User: Which surface of the target does the binder cover? The target is the PucR C-terminal helix-turn-helix domain-containing protein from Streptococcus ictaluri, possibly just one domain of it, and the binder is an antibody Fv.

Target sequence: MFVFDLAERVDDDILSKVDAIYSDYYETLIVFAKENSNYLRTSQKLHIHRNTLSYRLNRIKEETGLDPCLWYQLTRLLYYFSLSYLK

Starting design: VH: EVQLVESGGGLVQPGGSLRLSCAASGFELEYHNMVWVRQAPGKGLEWVAFILAFPDSSYYADTMKGRFTISRDNSKNTLYLQMNSLRAEDTAVYYCTRDNLSYGYYDVWGQGTLVTVSS VL: DIQMTQSPSSLSASVGDRVTITCSASSSVSYVYWYQQKPGKSPKPWIYRTSNLVSGVPSRFSGSGSGTDFTLTISSLQPEDFATYYCQHRRSIPYTFGQGTKVEIK

Co-folded model of the target and the binder:
């Protein structure tokens, strides 16, 4: 199932928050999702320390209100980040 | 060193098919959005297609839909453009390029491969 | 599709001149991206998100604009600035480029 095939009402408040941080975190979210939320593999693929990864994931949660460590919320994050990327 | 190298261009007759390859080194294609851009001789840049890292979805300019297919083989770290039903107006240098996810510009470009569609 | 129209299509200017290139979108876009291309070479990213210089781009270059109207400015043209400049939007697919502006030095 593709994330873009999900019927979801766009929350403009969330989209606005994602637009503000998109460029800092989109790669981090893509790699995190593709590595099945594994911190070690994600940090290795990104060439960063796990503490840096934890910081980035916390910043996403703080800025958007969506926690990338929760599977459904990670799916919503990817949806909103892709909307910002495709803009 | 991060590098993209296109190959597979050449002379083909109208209605023919050609597959372009783009070999990546210094980074893993799997984690990046990848783009094909073309440039007809003496003309400007034209966006052709892209493929997302996640989900693995492809999107095309309207004039290429149904004729061109972008794909990748992550085990070979190679991006492809399958071009079918070629027309004279498809004559161009074809570039593969990497979409920089942080800044939104195309940060790595190959040198291009020339496709000539002529009888 | 959003069309990007650059003006002028070409220009000739002297070293030291101030040069302005415009890029107009057929409908509102969030940002434009500028690329420099020299003959026989692949394009290089030049300005991103309207006004930010890509690393290594000389400070004589600047970008500005919003909505539908955007500019690239060279404050004091240098011989190495001879190139074609392209703007691009990323508002919606396809991410079309402008037709290009060729800068020639007299």
């Amino acid at each position: 199932m593709f994330v873009f095939d999900l019927a979801e009402r766009v929350d403009d408040d969330i989209l606005s928050k994602v637009d503000a941080i998109y460029s800092d975190y989109y790669e981090t979210l893509i790699v995190f999702a593709k590595e099945n939320s594994n911190y070690l593999r994600t940090s290795q693929k990104l060439h960063i320390h796990r503490n840096t990864l934890s910081y980035r994931l916390n910043r996403i949660k703080e800025e958007t209100g969506l926690d990338p460590c929760l599977w459904y919320q990670l799916t919503r994050l990817l949806y909103y980040f892709s909307l910002s990327y495709l803009k | 060193e991060v590098q993209l190298v296109e190959s597979g261009g050449g002379l083909v007759q109208p209605g023919g098919s050609l597959r372009l390859s783009c070999a990546a080194s210094g980074f893993e294609l799997e984690y990046h959005n990848m783009v094909w851009v073309r440039q007809a001789p003496g003309k400007g840049l034209e966006w052709v297609a892209f493929i997302l890292a996640f989900p693995d979805s492809s999107y095309y300019a309207d004039t290429m839909k149904g004729r061109f297919t972008i794909s990748r083989d992550n085990s070979k770290n190679t991006l492809y453009l399958q071009m079918n039903s070629l027309r004279a107006e498809d004559t161009a240098v074809y570039y593969c390029t990497r979409d920089n996810l942080s800044y939104g510009y195309y940060d790595v470009w190959g040198q291009g491969t020339l496709v000539t569609v002529s009888s | 599709d959003i069309q990007m129209t650059q003006s002028p299509s070409s220009l000739s200017a002297s070293v030291g001149d101030r040069v302005t290139i415009t890029c107009s979108a057929s409908s509102s876009v969030s940002y434009v991206y500028w690329y420099q291309q020299k003959p026989g070479k692949s394009p290089k990213p030049w300005i991103y998100r309207t006004s930010n210089l890509v690393s290594g781009v000389p400070s004589r270059f600047s970008g500005s604009g919003s909505g539908t109207d955007f500019t690239l400015t060279i404050s004091s043209l240098q011989p190495e600035d001879f190139a074609t400049y392209y703007c691009q939007h990323r508002r919606s697919i396809p991410y079309t480029f402008g037709q290009g502006t060729k800068v020639e030095i007299k």

Reply: The surface in question is mostly helical, taking in target residues from Tyr22 to Glu35, Lys45, and residues from Thr75 to Lys87. The starting design has no reliable pose on it. All structures here are computed, and every effect on binding is a judgment from a structure prediction model's assessment of the interface, not a measurement.

Binder residues are marked VH or VL and numbered sequentially along each chain. Each trial is compared with the reference, the best design so far.

User: Could you check whether VH Tyr31Glu gives the target a stronger partner than the starting design?

Reply: No, a weaker one is predicted. The mutation trades an aromatic ring in CDR-H1 for a negative charge, but neither design settles into a dependable pose, so contacts cannot explain the loss.

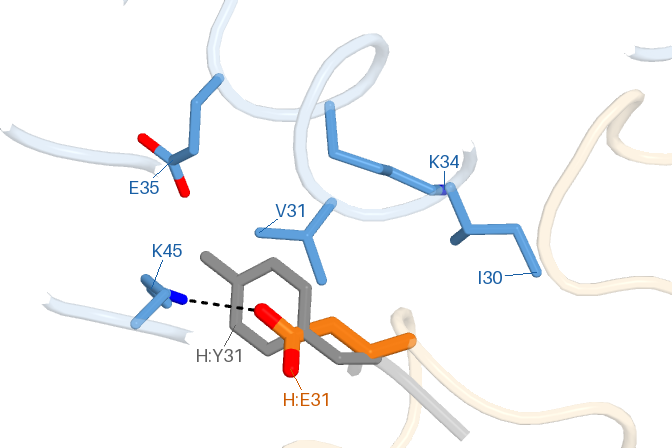
VH Tyr31Glu with target Ile30, Val31, Lys34, Glu35 and Lys45, showing the old side chain in gray, the new one in orange and target residues in blue. The close-ups each come from a single predicted structure, whose polar contacts are dashed; the text goes by what most predictions agree on, which may be fewer bonds.

User: Would the VL Arg90Phe variant bind better or worse than the reference?

Reply: Worse, by prediction. A flexible, positive side chain in CDR-L3 becomes a hydrophobic ring. The pose is uncertain with either, leaving the cause open.

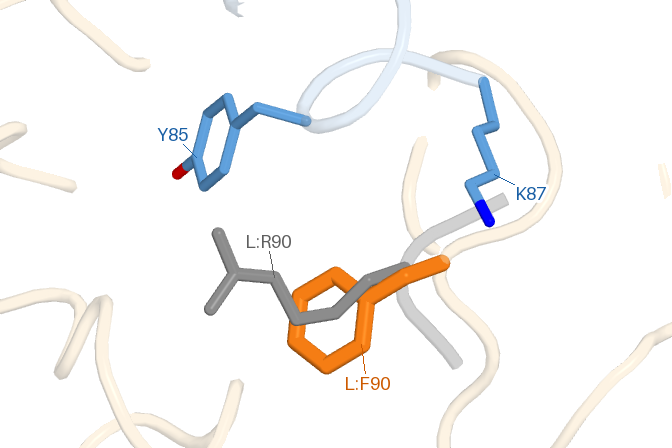
VL Arg90Phe, drawn with target Tyr85 and Lys87.

User: Tell me what VH Asp99Arg does to affinity for the target.

Reply: It lowers the predicted affinity. This CDR-H3 side chain grows longer and reverses its charge, and there is still no trustworthy pose to interpret.

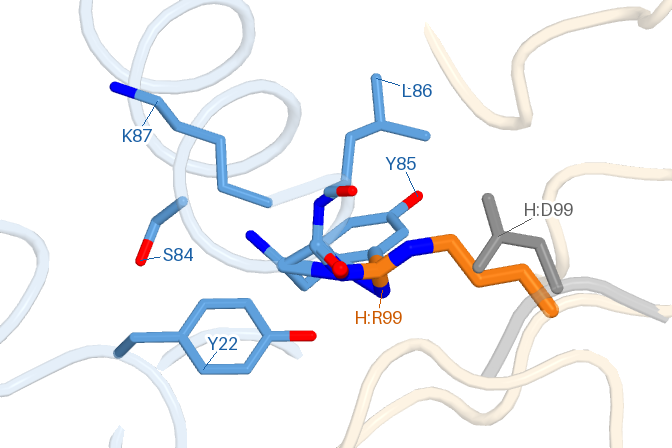
VH Asp99Arg, with the old binder laid onto the new pose, beside target Tyr22, Ser84, Tyr85, Leu86 and Lys87.

User: Does the VH Tyr31Trp variant represent an improvement in binding?

Reply: No, it is a predicted regression. The larger ring lacks tyrosine's hydroxyl, but without a settled pose I cannot tell whether either difference matters. The starting design remains the reference.

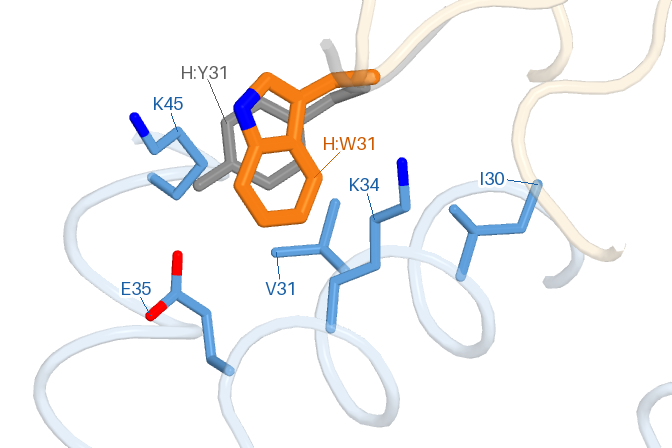
VH Tyr31Trp among target Ile30, Val31, Lys34, Glu35 and Lys45.

User: How does VH Gly104Asn look for binding?

Reply: Promising: modelled binding improves. A well-defined pose appears, with the new CDR-H3 asparagine hydrogen bonding to target Tyr22. Its amide offers a polar partner that glycine lacks, and replacing glycine may also steady the loop. This design becomes the reference.

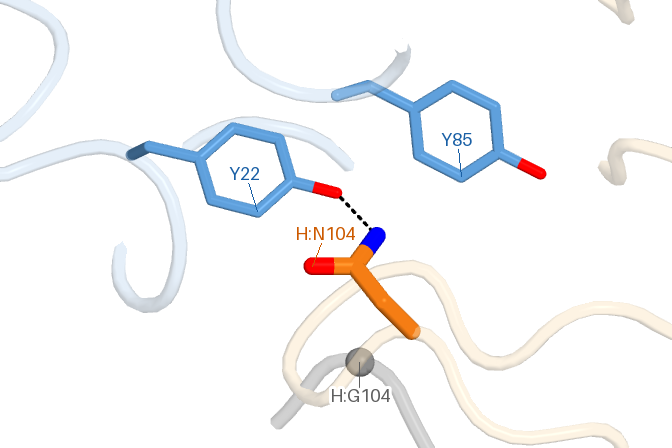
VH Gly104Asn with target Tyr22 and Tyr85.

User: Does VH Tyr31His give the target a stronger partner than the new reference?

Reply: No, a roughly equivalent one is predicted. VH Tyr31 lies against target Ile30, Val31, Lys34 and Lys45 and hydrogen bonds to Glu35. Histidine keeps all of this except the Ile30 contact, suggesting that a smaller polar ring can do much the same job. Nearby, VH Glu30 leaves target Lys34, and both it and VH Glu28 approach the like-charged target Glu35. The reference keeps tyrosine.

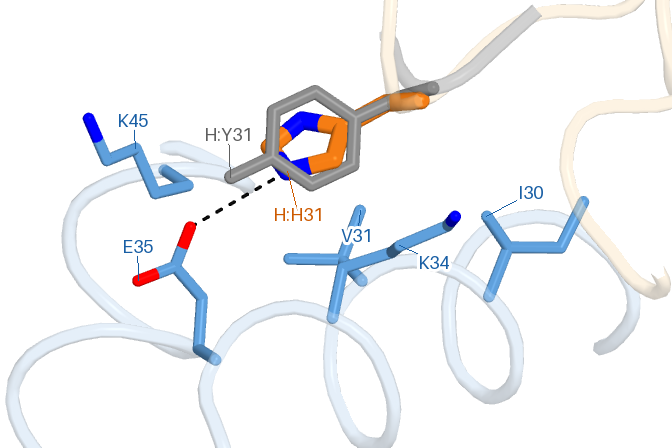
VH Tyr31His alongside target Ile30, Val31, Lys34, Glu35 and Lys45.

User: Would VH Ser102Asp bind better or worse?

Reply: Much worse than the reference, according to the prediction. In CDR-H3, the serine rests against target Ser23 and hydrogen bonds to its backbone. With aspartate, the pose becomes unreliable. A carboxylate cannot donate a hydrogen bond as a hydroxyl can, and the nearby target Glu27 may repel it.

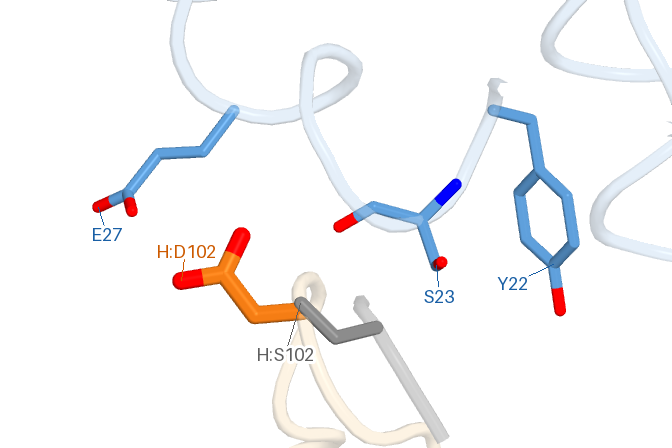
VH Ser102Asp with target Tyr22, Ser23 and Glu27.

User: What does VH Asp99Tyr do to affinity?

Reply: It sharply lowers the computed affinity. The aspartate sits against target Tyr85 and hydrogen bonds to it, whereas the variant has no dependable pose. Tyrosine can hydrogen bond too, but is probably too bulky to do so from here.

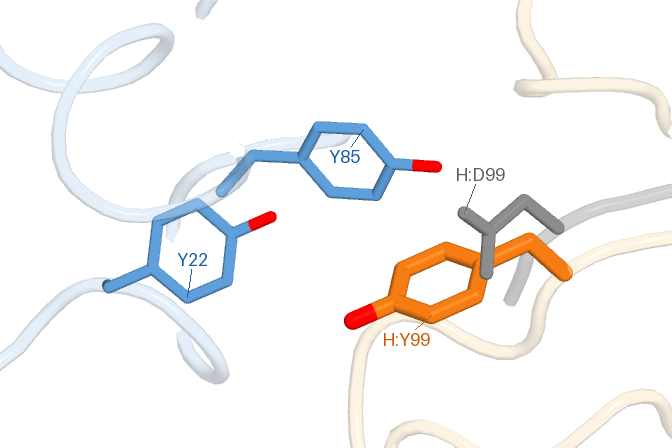
VH Asp99Tyr beside target Tyr22 and Tyr85.

User: Is VH Ser57Ala an improvement?

Reply: No; predicted binding is about the same. Neither residue at this CDR-H2 position touches the target consistently, which likely makes the hydroxyl dispensable. VH Asn104 picks up contact with target Tyr85, to no clear benefit. The mutation is not carried forward.

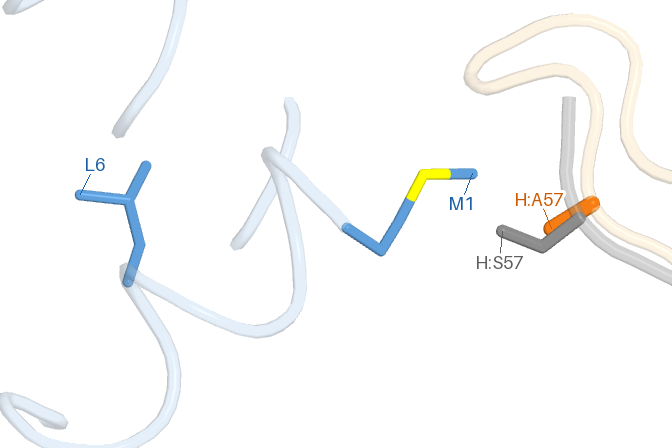
VH Ser57Ala, drawn with target Met1 and Leu6.

User: How does VL Arg90Tyr look for binding?

Reply: Poor; modelled binding deteriorates greatly. The arginine only grazes target Tyr85, Leu86 and Lys87, yet with tyrosine the whole pose becomes uncertain. Such light contacts do not account for so large a loss.

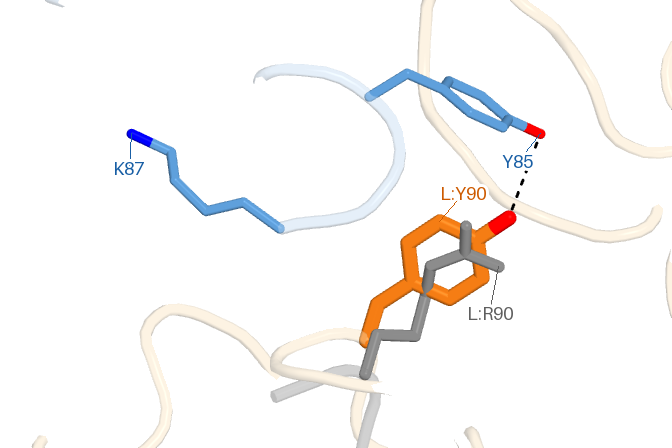
VL Arg90Tyr with target Tyr85 and Lys87.

User: Could you check whether VH Asp99Ile makes a stronger partner?

Reply: No, it is predicted to make a far weaker one. Isoleucine's side chain cannot replace the aspartate's hydrogen bond to target Tyr85, and no reliable pose remains. Together with the arginine and tyrosine results, this suggests a need for something both short and polar.

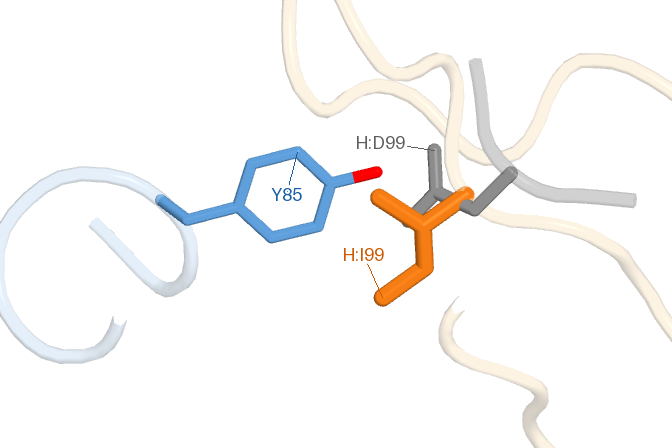
VH Asp99Ile next to target Tyr85.

User: Would VH Glu30Asp bind better or worse than the reference?

Reply: Better, in the prediction. The CDR-H1 glutamate simply leans on target Lys34. Aspartate keeps that contact and adds a salt bridge and a backbone hydrogen bond to the lysine, so the shorter side chain seems to place the same charge more usefully. The reference now carries VH Glu30Asp/Gly104Asn.

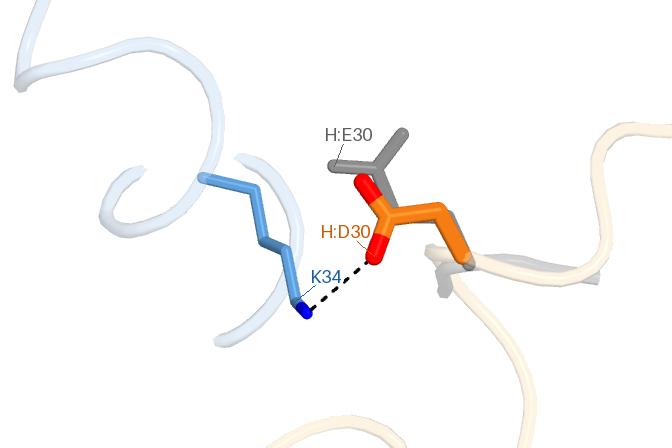
VH Glu30Asp with target Lys34.

User: Tell me what VH Asp99Thr does to affinity.

Reply: It greatly raises the predicted affinity. Like aspartate, threonine touches and hydrogen bonds to target Tyr85, but it is uncharged, so it probably costs less to bury.

The surroundings shift too. VL Arg90 gains a hydrogen bond to the backbone of target Tyr85, VH Asn104 settles against that tyrosine, and VH Tyr103 meets target Ser23. Meanwhile VH Tyr31 loses target Lys45, VH Leu101 loses target Ile30, and VL Arg49 gives up a hydrogen bond to target Ser23. The threonine joins the reference.

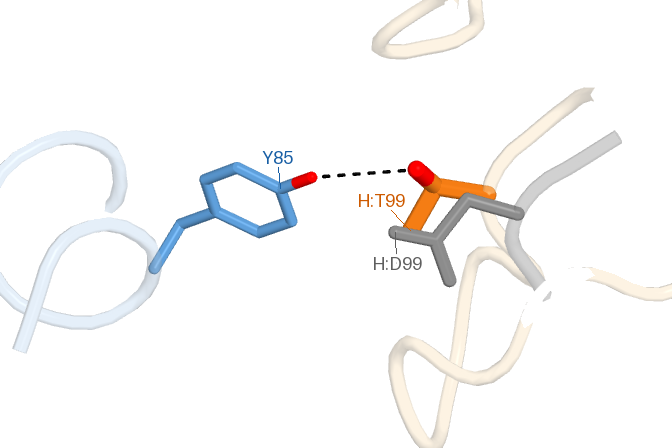
VH Asp99Thr beside target Tyr85.

User: Does VL Arg90Gln represent an improvement?

Reply: No, a large regression is predicted. Arginine now lies against target Tyr85 and hydrogen bonds to its backbone, while glutamine only brushes Tyr85 and Lys87. VH Thr99 also loses its hydrogen bond to target Tyr85, and VH Asn104 lets go of target Tyr22. New contacts, VH Leu52 with target Leu86 and VL Tyr95 with target Tyr85, do not compensate. Since phenylalanine and tyrosine also fare poorly, arginine's reach and charge may help hold this region together.

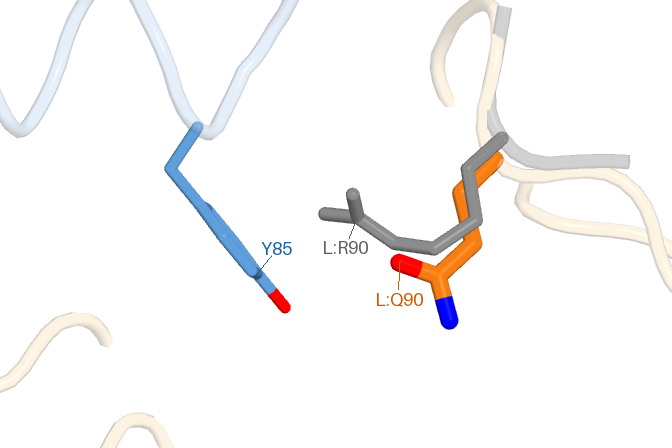
VL Arg90Gln with target Tyr85.

User: How does VH Phe54Leu look for binding?

Reply: Poor; computed binding weakens. The CDR-H2 phenylalanine rests on target Leu78, while leucine touches Ile30 and Lys34 as well. The wider contact does not explain the decline, though a flat ring may fill the space better. The reference keeps phenylalanine.

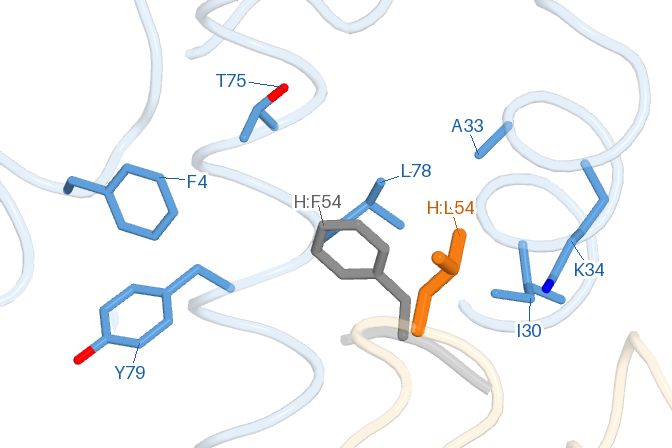
VH Phe54Leu amid target Phe4, Ile30, Ala33, Lys34, Thr75, Leu78 and Tyr79.

User: Which design is best overall?

Reply: The one with VH Glu30Asp/Asp99Thr/Gly104Asn. It is predicted to bind far better than the starting design, and its interface is modelled with confidence.

Final design: VH: EVQLVESGGGLVQPGGSLRLSCAASGFELDYHNMVWVRQAPGKGLEWVAFILAFPDSSYYADTMKGRFTISRDNSKNTLYLQMNSLRAEDTAVYYCTRTNLSYNYYDVWGQGTLVTVSS VL: DIQMTQSPSSLSASVGDRVTITCSASSSVSYVYWYQQKPGKSPKPWIYRTSNLVSGVPSRFSGSGSGTDFTLTISSLQPEDFATYYCQHRRSIPYTFGQGTKVEIK

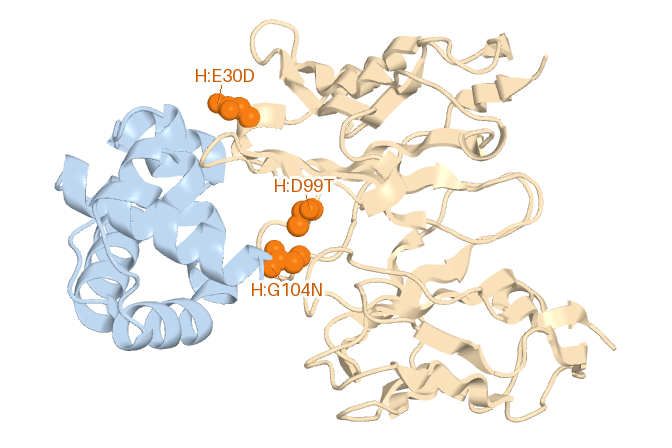
The whole final complex, with the target in pale blue, the binder in pale orange and side chains that differ from the start as orange spheres.

User: What does this target want from a binder?

Reply: The predictions favor an interface centered on target Tyr85. They prefer a small, neutral hydrogen-bonding side chain at VH 99, arginine at VL 90 to reach the tyrosine's backbone, and asparagine at VH 104 to touch it while bonding to target Tyr22. VH Asn33, Phe50, Leu52 and Tyr59 and VL Tyr95 also meet target Tyr85 or Leu86, though no trial tests them.

Elsewhere, they favor serine at VH 102 for the backbone of target Ser23, phenylalanine at VH 54 on target Leu78, and tyrosine or histidine at VH 31 to bond with target Glu35. Aspartate is preferred at VH 30, although its salt bridge to target Lys34 is not evident in the final model, where VH Glu28 pairs with target Lys45.

The predictions argue against large or purely hydrophobic residues at VH 99, aspartate at VH 102, leucine at VH 54, and phenylalanine, tyrosine or glutamine at VL 90. Glutamate and tryptophan at VH 31 are also disfavored, though only in designs without a settled pose.